Client: What are the two sequences?

Consultant: The target is an RlpA-like protein double-psi beta-barrel domain-containing protein from Pleosporales, possibly just one domain of it: MLILLRGPKVFNTSADGNLSGDLTYYDPGLGACGQTHTENDAIVAVSHIRFDAAGGANPNNNPLCNKKIRIIRNGHAVDVTVVDRCTGCKQDDLDVSMAVFKSLADVDAGRVSTTWSWL

The starting design is a minibinder of 63 residues: MEKIKIGNLIITLKPYKKGIILGYVKEKGSNHAQILPVKSENKTLKEIFKETLEKYLERIKDV

Computed backbone of the complex, before any changes:
């Protein structure tokens, strides 16, 4: 069986992000950027505040779609792709797939603090 | 898999590991569900649904 399993890649860092917010996780599907994703993808929904401020009428063409973010927590980092809009987020909160959340925290924590940067 | 409807919300409970249940909360017509972990030890099913709803409402009240 030859399987190339690609989940989030976690790496060590001494850096912090220049933005701070809460990290949560959600059950993905068809996202605001027009593509469908699953819980195993390295993806993020950014706040509706940031998403809507950046974009025009068609969310699939939002400038934030497919941009990369580095999320940092407790010396670990993971890079994710913006695919969606989070309606329950404050401005700098991030809502990620379960695979991304597991790489940075225990699932039973539910909501944790993080720092992050645009890449 | 246990499910209830409360107004415009659909709450589904999925076991995750011993003592932890994941509450999935979806608004009708939405493509997304919020996921809220709930400790399940020594709790009835009704208590777990109630706690899931409470965590969901707390998550959204500041937005």
């Amino acid at each position: 069986m030859l399987i190339l399993l690609r989940g989030p890649k976690v790496f060590n860092t001494s850096a912090d992000g220049n933005l701070s917010g809460d990290l949560t996780y959600y059950d993905p599907g068809l996202g605001a950027c027009g593509q469908t994703h699953t819980e195993n993808d390295a993806i993020v929904a950014v706040s509706h505040i940031r998403f809507d401020a950046a974009g025009g009428a068609n969310p699939n063409n939002n400038p934030l779609c497919n941009k990369k973010i580095r999320i940092i927590r407790n010396g670990h980092a993971v890079d994710v792709t913006v695919v969606d809009r989070c309606t329950g987020c404050k401005q700098d909160d991030l809502d990620v797939s379960m695979a991304v959340f597991k790489s940075l925290a225990d699932v039973d924590a539910g909501r944790v603090s993080t720092t992050w940067s645009w890449l | 898999m246990e499910k209830i409807k409360i107004g415009n919300l659909i709450i589904t409970l999925k076991p995750y590991k011993k003592g932890i249940i994941l509450g999935y909360v979806k608004e009708k017509g939405s493509n997304h569900a919020q996921i809220l972990p709930v400790k399940s030890e020594n709790k009835t099913l009704k208590e777990i649904f109630k706690e899931t709803l409470e965590k969901y409402l707390e998550r959204i009240k500041d937005v």

Client: Where does the binder sit?

Consultant: It lies along the target strand running from Thr24 to Asp27 and the loop that follows. It also reaches the target's Asp84, the loop around Gly88, and the stretch from Val107 to Arg111. All the structures and outcomes here come from computation, not measurement.

Client: The first trial is D62N, in a binder loop. What happens?

Consultant: Computed binding stays about level, so the starting design remains the parent sequence. Binder Asp62 only grazes target Lys90, and Asn does the same. A salt bridge appears elsewhere, between binder Lys17 and target Asp108, without a net benefit. The charge at position 62 seems to matter little.

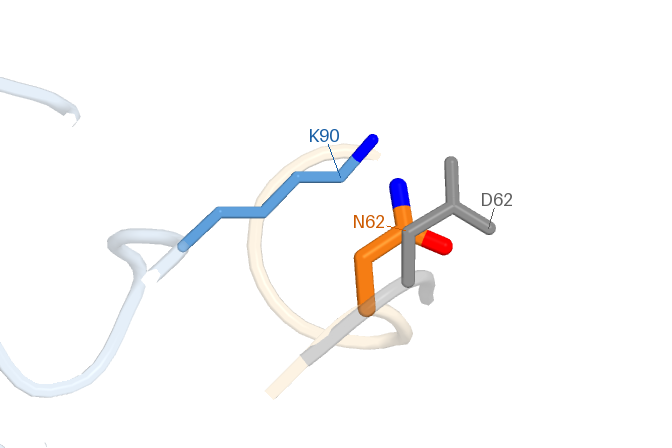
D62N beside target Lys90, with the old side chain in gray, the new one in orange and target residues in blue. Only one of the repeated predictions is pictured each time, with dashes for its possible hydrogen bonds; the text goes by what most predictions agree on, which may be fewer bonds.

Client: What about I35P, D62H and V63I together?

Consultant: That combination is predicted to destabilize the complex severely, and it is dropped. In the parent sequence, binder Ile35 sits in a strand against target Tyr25, Tyr26 and Asp27, while binder Val63 rests on target Gly88 and Cys89 and binder Asp62 skims target Lys90. The variant cannot be placed reliably, so its contacts are unknown. Proline lacks a backbone NH and often disrupts strands, which makes it a suspect, but the trial does not separate the changes.

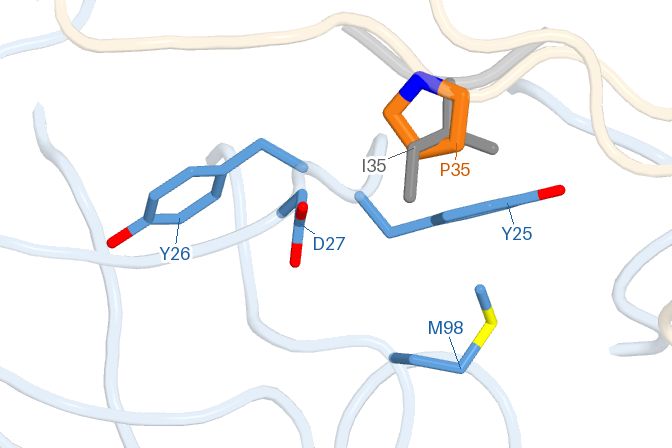
I35P with target Tyr25, Tyr26, Asp27 and Met98.

Client: And I20L, in a binder strand?

Consultant: Predicted affinity rises, and this variant becomes the parent sequence. Both Ile and Leu lie against target Asp108, so the contacts alone don't explain the gain. Leu branches one carbon farther from the backbone, and may simply fit that surface more comfortably.

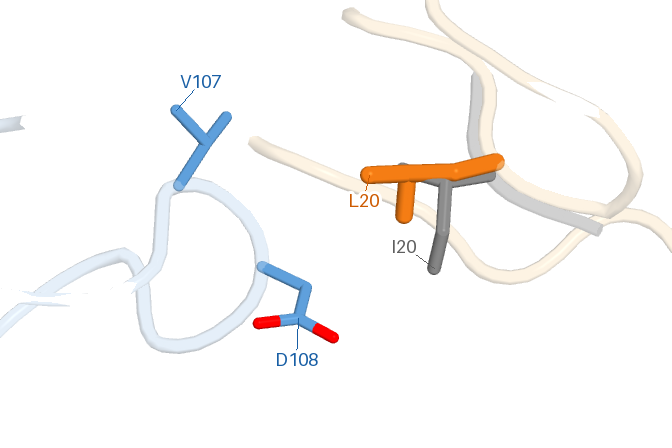
I20L with target Val107 and Asp108.

Client: What does L20N do at the same position?

Consultant: Computed binding goes down sharply, so Leu stays. Where binder Leu20 lies firmly against target Asp108, Asn hardly reaches it. The two side chains have similar outlines, but Asn ends in a polar amide. I infer that close nonpolar packing counts here, even though the partner is an acidic residue.

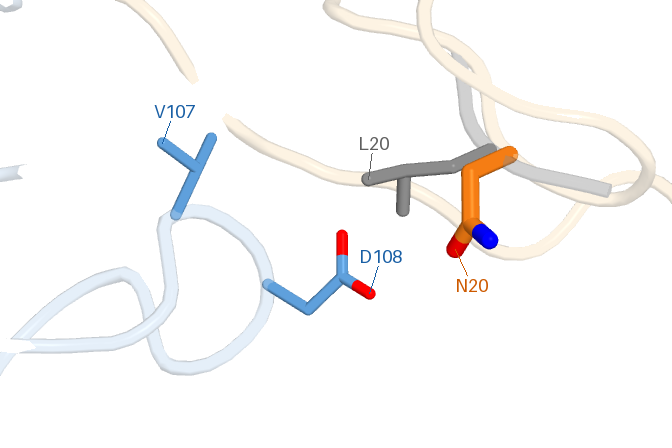
L20N with target Val107 and Asp108.

Client: How does L20F compare?

Consultant: It ranks far worse than the parent sequence and is discarded. Phe still presses against target Asp108, and the salt bridge from binder Lys17 to that residue appears too, so no lost contact accounts for the result. A large, rigid ring may fit poorly where Leu fits well. Being hydrophobic is apparently not enough.

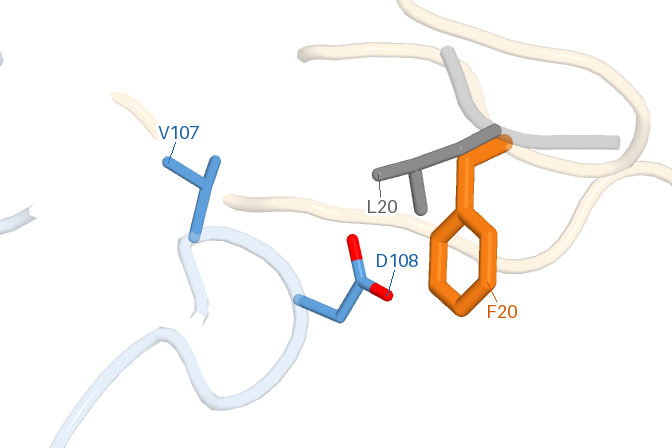
L20F with target Val107 and Asp108.

Client: What comes of Y24E, on the same binder strand?

Consultant: Predicted affinity is essentially unchanged, and the parent sequence keeps Tyr. The ring of binder Tyr24 rests on target Asp27, whereas Glu brings a negative charge close to that acid. Meanwhile, binder Lys14 gains a salt bridge to target Asp27, binder Tyr16 meets target Met98, and binder His32 meets target Cys86. These gains may offset the repulsion.

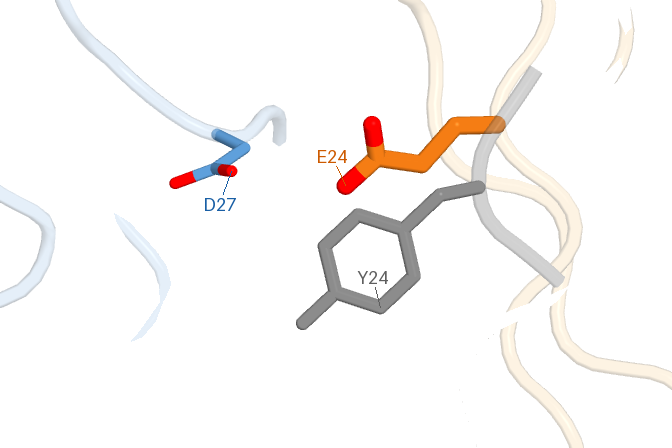
Y24E with target Asp27.

Client: And R59E, in the binder's helix?

Consultant: It ranks about the same and is not carried forward. Binder Arg59 leans on target Thr24, with its positive charge near target Arg111. Glu replaces that pairing of like charges with a salt bridge, but gives up the packing on Thr24. The effects may cancel, and exposed salt bridges often yield little because water already solvates both partners well.

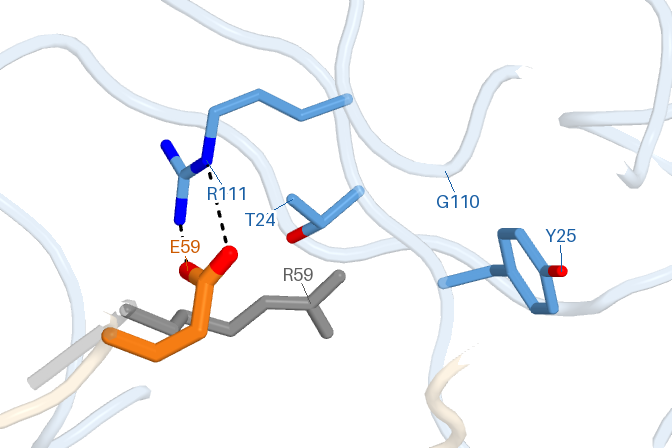
R59E with target Thr24, Tyr25, Gly110 and Arg111.

Client: What is the effect of H32F, in a binder loop?

Consultant: Computed binding hardly moves, so His remains. Binder His32 makes a hydrogen bond to target Asp84. Phe cannot make that bond, and its ring lies against target Tyr26 and Pro28. This spot seems to accept either a polar ring or a nonpolar one, with packing perhaps making up for the lost bond.

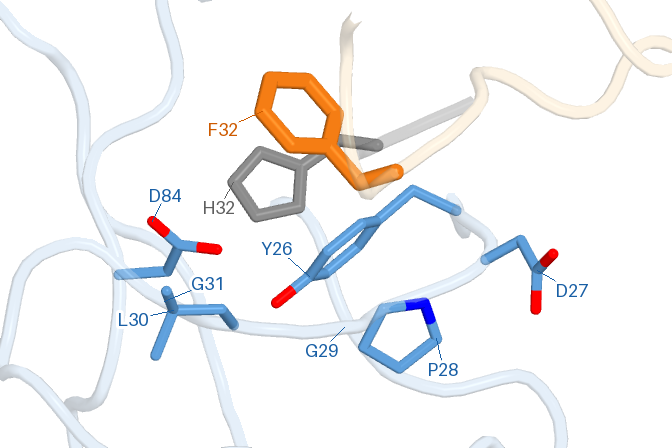
H32F with target Tyr26 through Gly31 and Asp84.

Client: Back at binder position 20, how does L20S fare?

Consultant: The change is predicted to diminish binding, and Leu is retained. Ser trades the packing on target Asp108 for a hydrogen bond to it, and binder Lys17 again pairs with that acid. The bond may explain why Ser costs less than Asn, but it doesn't appear to replace Leu's fit. Of the residues tried here, the medium-sized aliphatic ones do best.

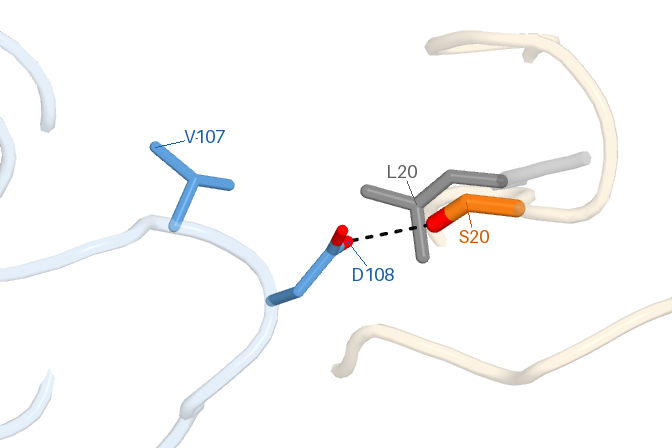
L20S with target Val107 and Asp108.

Client: What about I35D alone?

Consultant: Predicted affinity falls steeply, and the change is rejected. Binder Ile35 covers target Tyr25, Tyr26 and Asp27, but with Asp there the model finds no trustworthy binding arrangement. Asp would probably put a poorly solvated charge against that surface, near another acid, and it suits strands less well than Ile. Since this is a single change, it points directly to the importance of position 35.

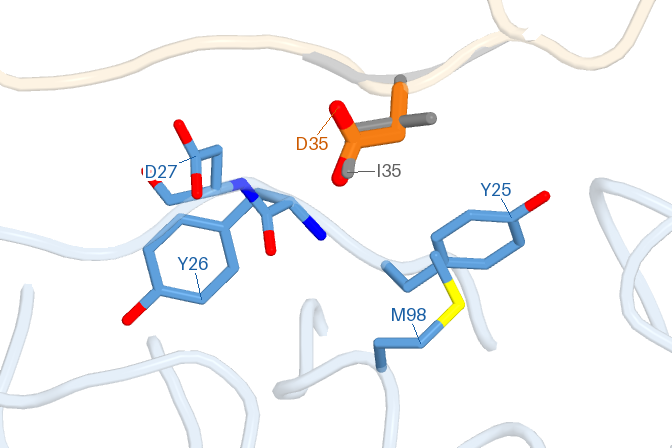
I35D, with the variant overlaid on the parent sequence's pose, beside target Tyr25, Tyr26, Asp27 and Met98.

Client: How do N31F, E41K and R59V do as a set?

Consultant: Together they rank far worse, and the parent sequence stands. Beforehand, binder Asn31 brushes the target from Asp27 to Leu30, binder Glu41 has no lasting target contact, and binder Arg59 rests on target Thr24 near Arg111. Afterward, the binder's position is too uncertain to read contacts from. Val is less suited to a helix than Arg, and E41K reverses a charge, but none of the three can be blamed individually.

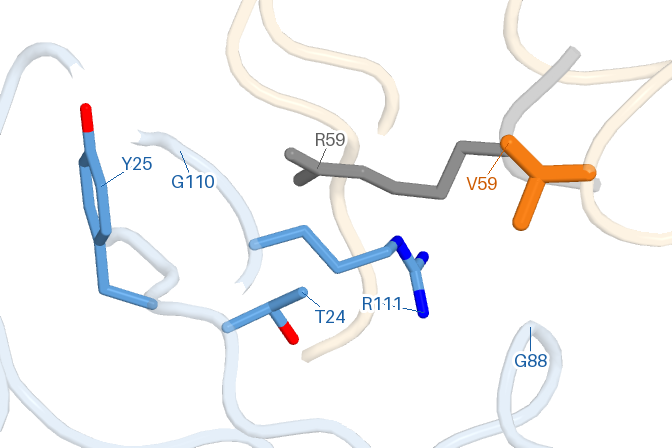
R59V with target Thr24, Tyr25, Gly88, Gly110 and Arg111.

Client: And P37A, farther along the binder strand that carries Ile35?

Consultant: This is predicted to destabilize the complex, so Pro is kept. The ring of binder Pro37 nestles against target Asp108 and Gly110. Ala makes only glancing contact with those and with target Tyr25 and Val107. The ring probably fills space that a methyl group cannot, and its rigidity may help too.

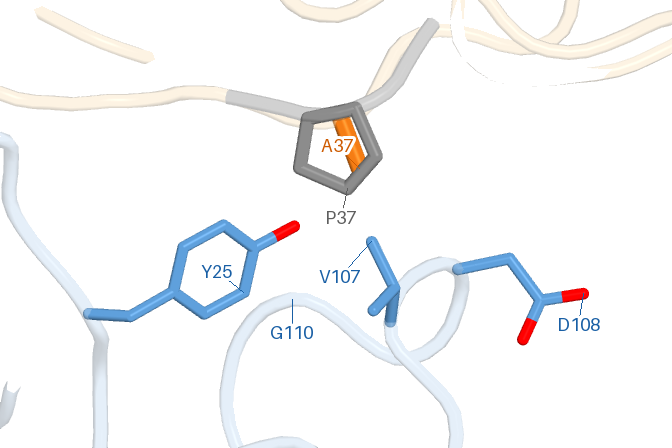
P37A with target Tyr25, Val107, Asp108 and Gly110.

Client: What happens with Y16T, in another binder strand?

Consultant: Computed binding goes down, and the parent sequence is unchanged. Binder Tyr16 reaches across to target Val107, while the shorter Thr keeps no consistent contact with the target. A new hydrogen bond from binder His32 to target Asp95 does not make up the difference. Position 16 seems to need enough reach to cover that nonpolar side chain.

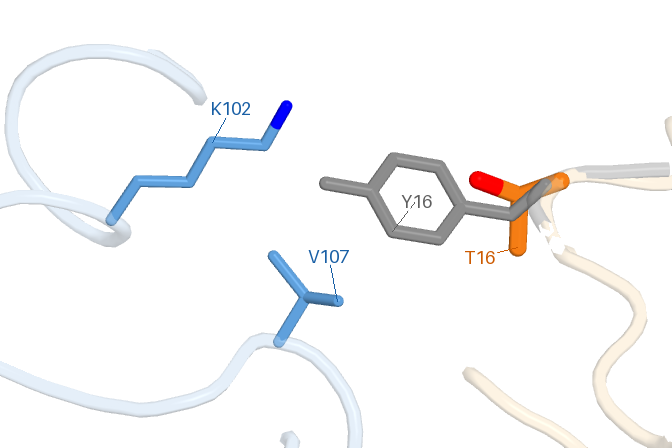
Y16T with target Lys102 and Val107.

Client: What about K26R, N31F and Q34H together?

Consultant: They are predicted to boost binding greatly, and all three enter the parent sequence. On a binder strand, Lys26 has no stable target contact, but Arg forms a salt bridge with target Asp27. In the binder's loop, Asn31 only skims the target, whereas Phe settles against target Leu30. On the following strand, binder Gln34 grazes target Asp95, and His instead lightly touches target Thr87 and Gly88. The bridge from binder Lys17 to target Asp108 also appears.

Arg's broad charged tip suits a carboxylate, and Phe suits a leucine, so both are plausible contributors, though neither is tested alone. N31F also belongs to the earlier set that ranks far worse, which shows how little a combined result says about one member.

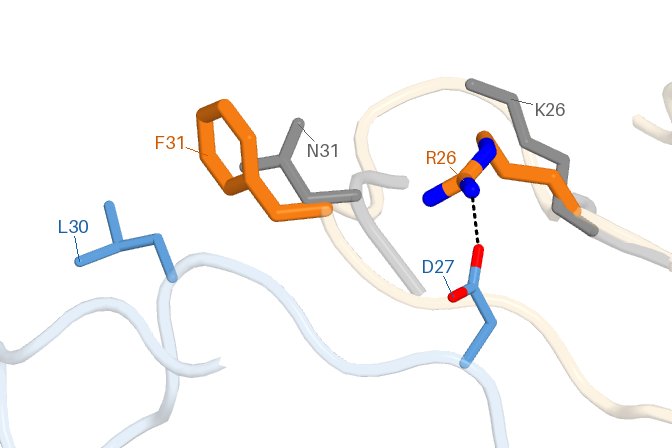
N31F and K26R with target Asp27 and Leu30.

Client: What does D62N do in this new parent sequence?

Consultant: It leaves predicted affinity about where it is, and Asp stays. Binder Asp62 now has no regular contact with the target, and Asn only just reaches target Lys90. As before, this loop position looks peripheral.

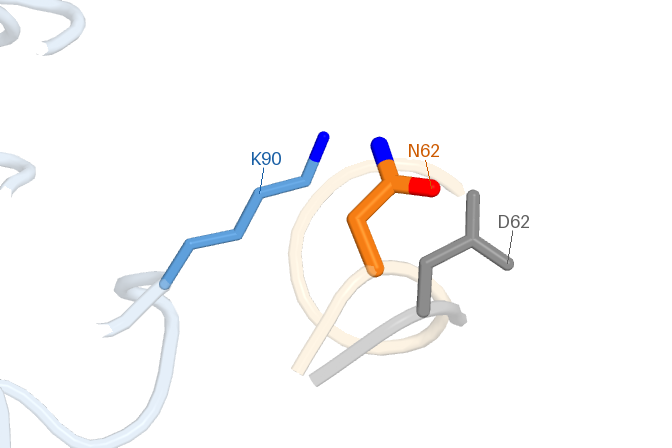
D62N with target Lys90.

Client: And I6V, in the binder's first strand?

Consultant: The variant ranks level with the parent sequence and is not adopted. Neither Ile nor Val at binder position 6 holds a contact with the target. Both suit a strand, so removing a methylene group there plausibly disturbs little.

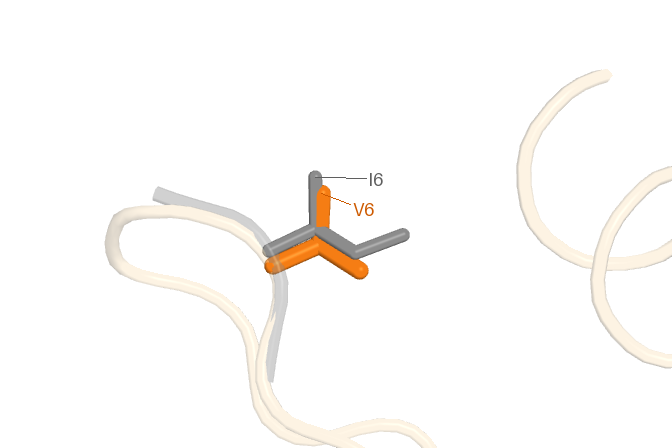
I6V, with no target residue close enough to be drawn.

Client: Which design is best overall?

Consultant: The one carrying I20L, K26R, N31F and Q34H ranks far better than the start, and its interface is predicted with confidence. Its sequence is: MEKIKIGNLIITLKPYKKGLILGYVREKGSFHAHILPVKSENKTLKEIFKETLEKYLERIKDV

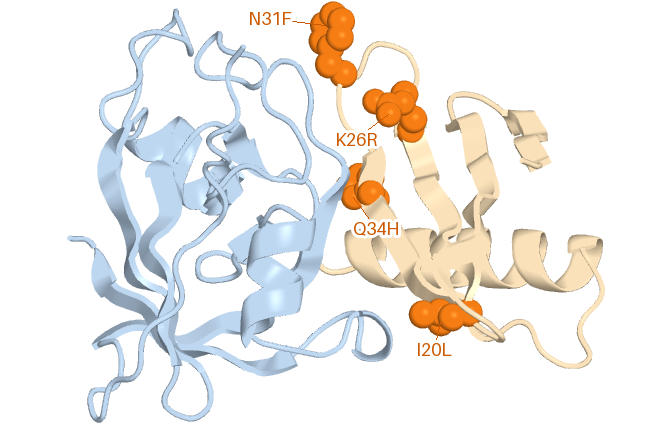
The whole final complex, with the target in pale blue, the binder in pale orange and the side chains that differ from the start as orange spheres.

Client: So what does this target want from a binder?

Consultant: The predictions favor well-fitted packing on two patches. On target Tyr25 to Asp27, they favor nonpolar Ile at binder position 35, near the backbone hydrogen bond between binder Ala33 and target Asp27. Around target Val107 to Gly110, they favor a far-reaching side chain such as Tyr at binder position 16, Leu at 20 and the Pro ring at 37.

They also favor binder Arg26 facing target Asp27, Phe31 on target Leu30 and His34, though only as a group. Either His or Phe serves at binder position 32, and the single changes tried at 6, 24, 59 and 62 make little difference.

The predictions argue against Asp at binder position 35, polar or bulky aromatic residues at 20, and smaller side chains at 16 or 37. Nor do they reward giving up close packing for a new hydrogen bond or salt bridge.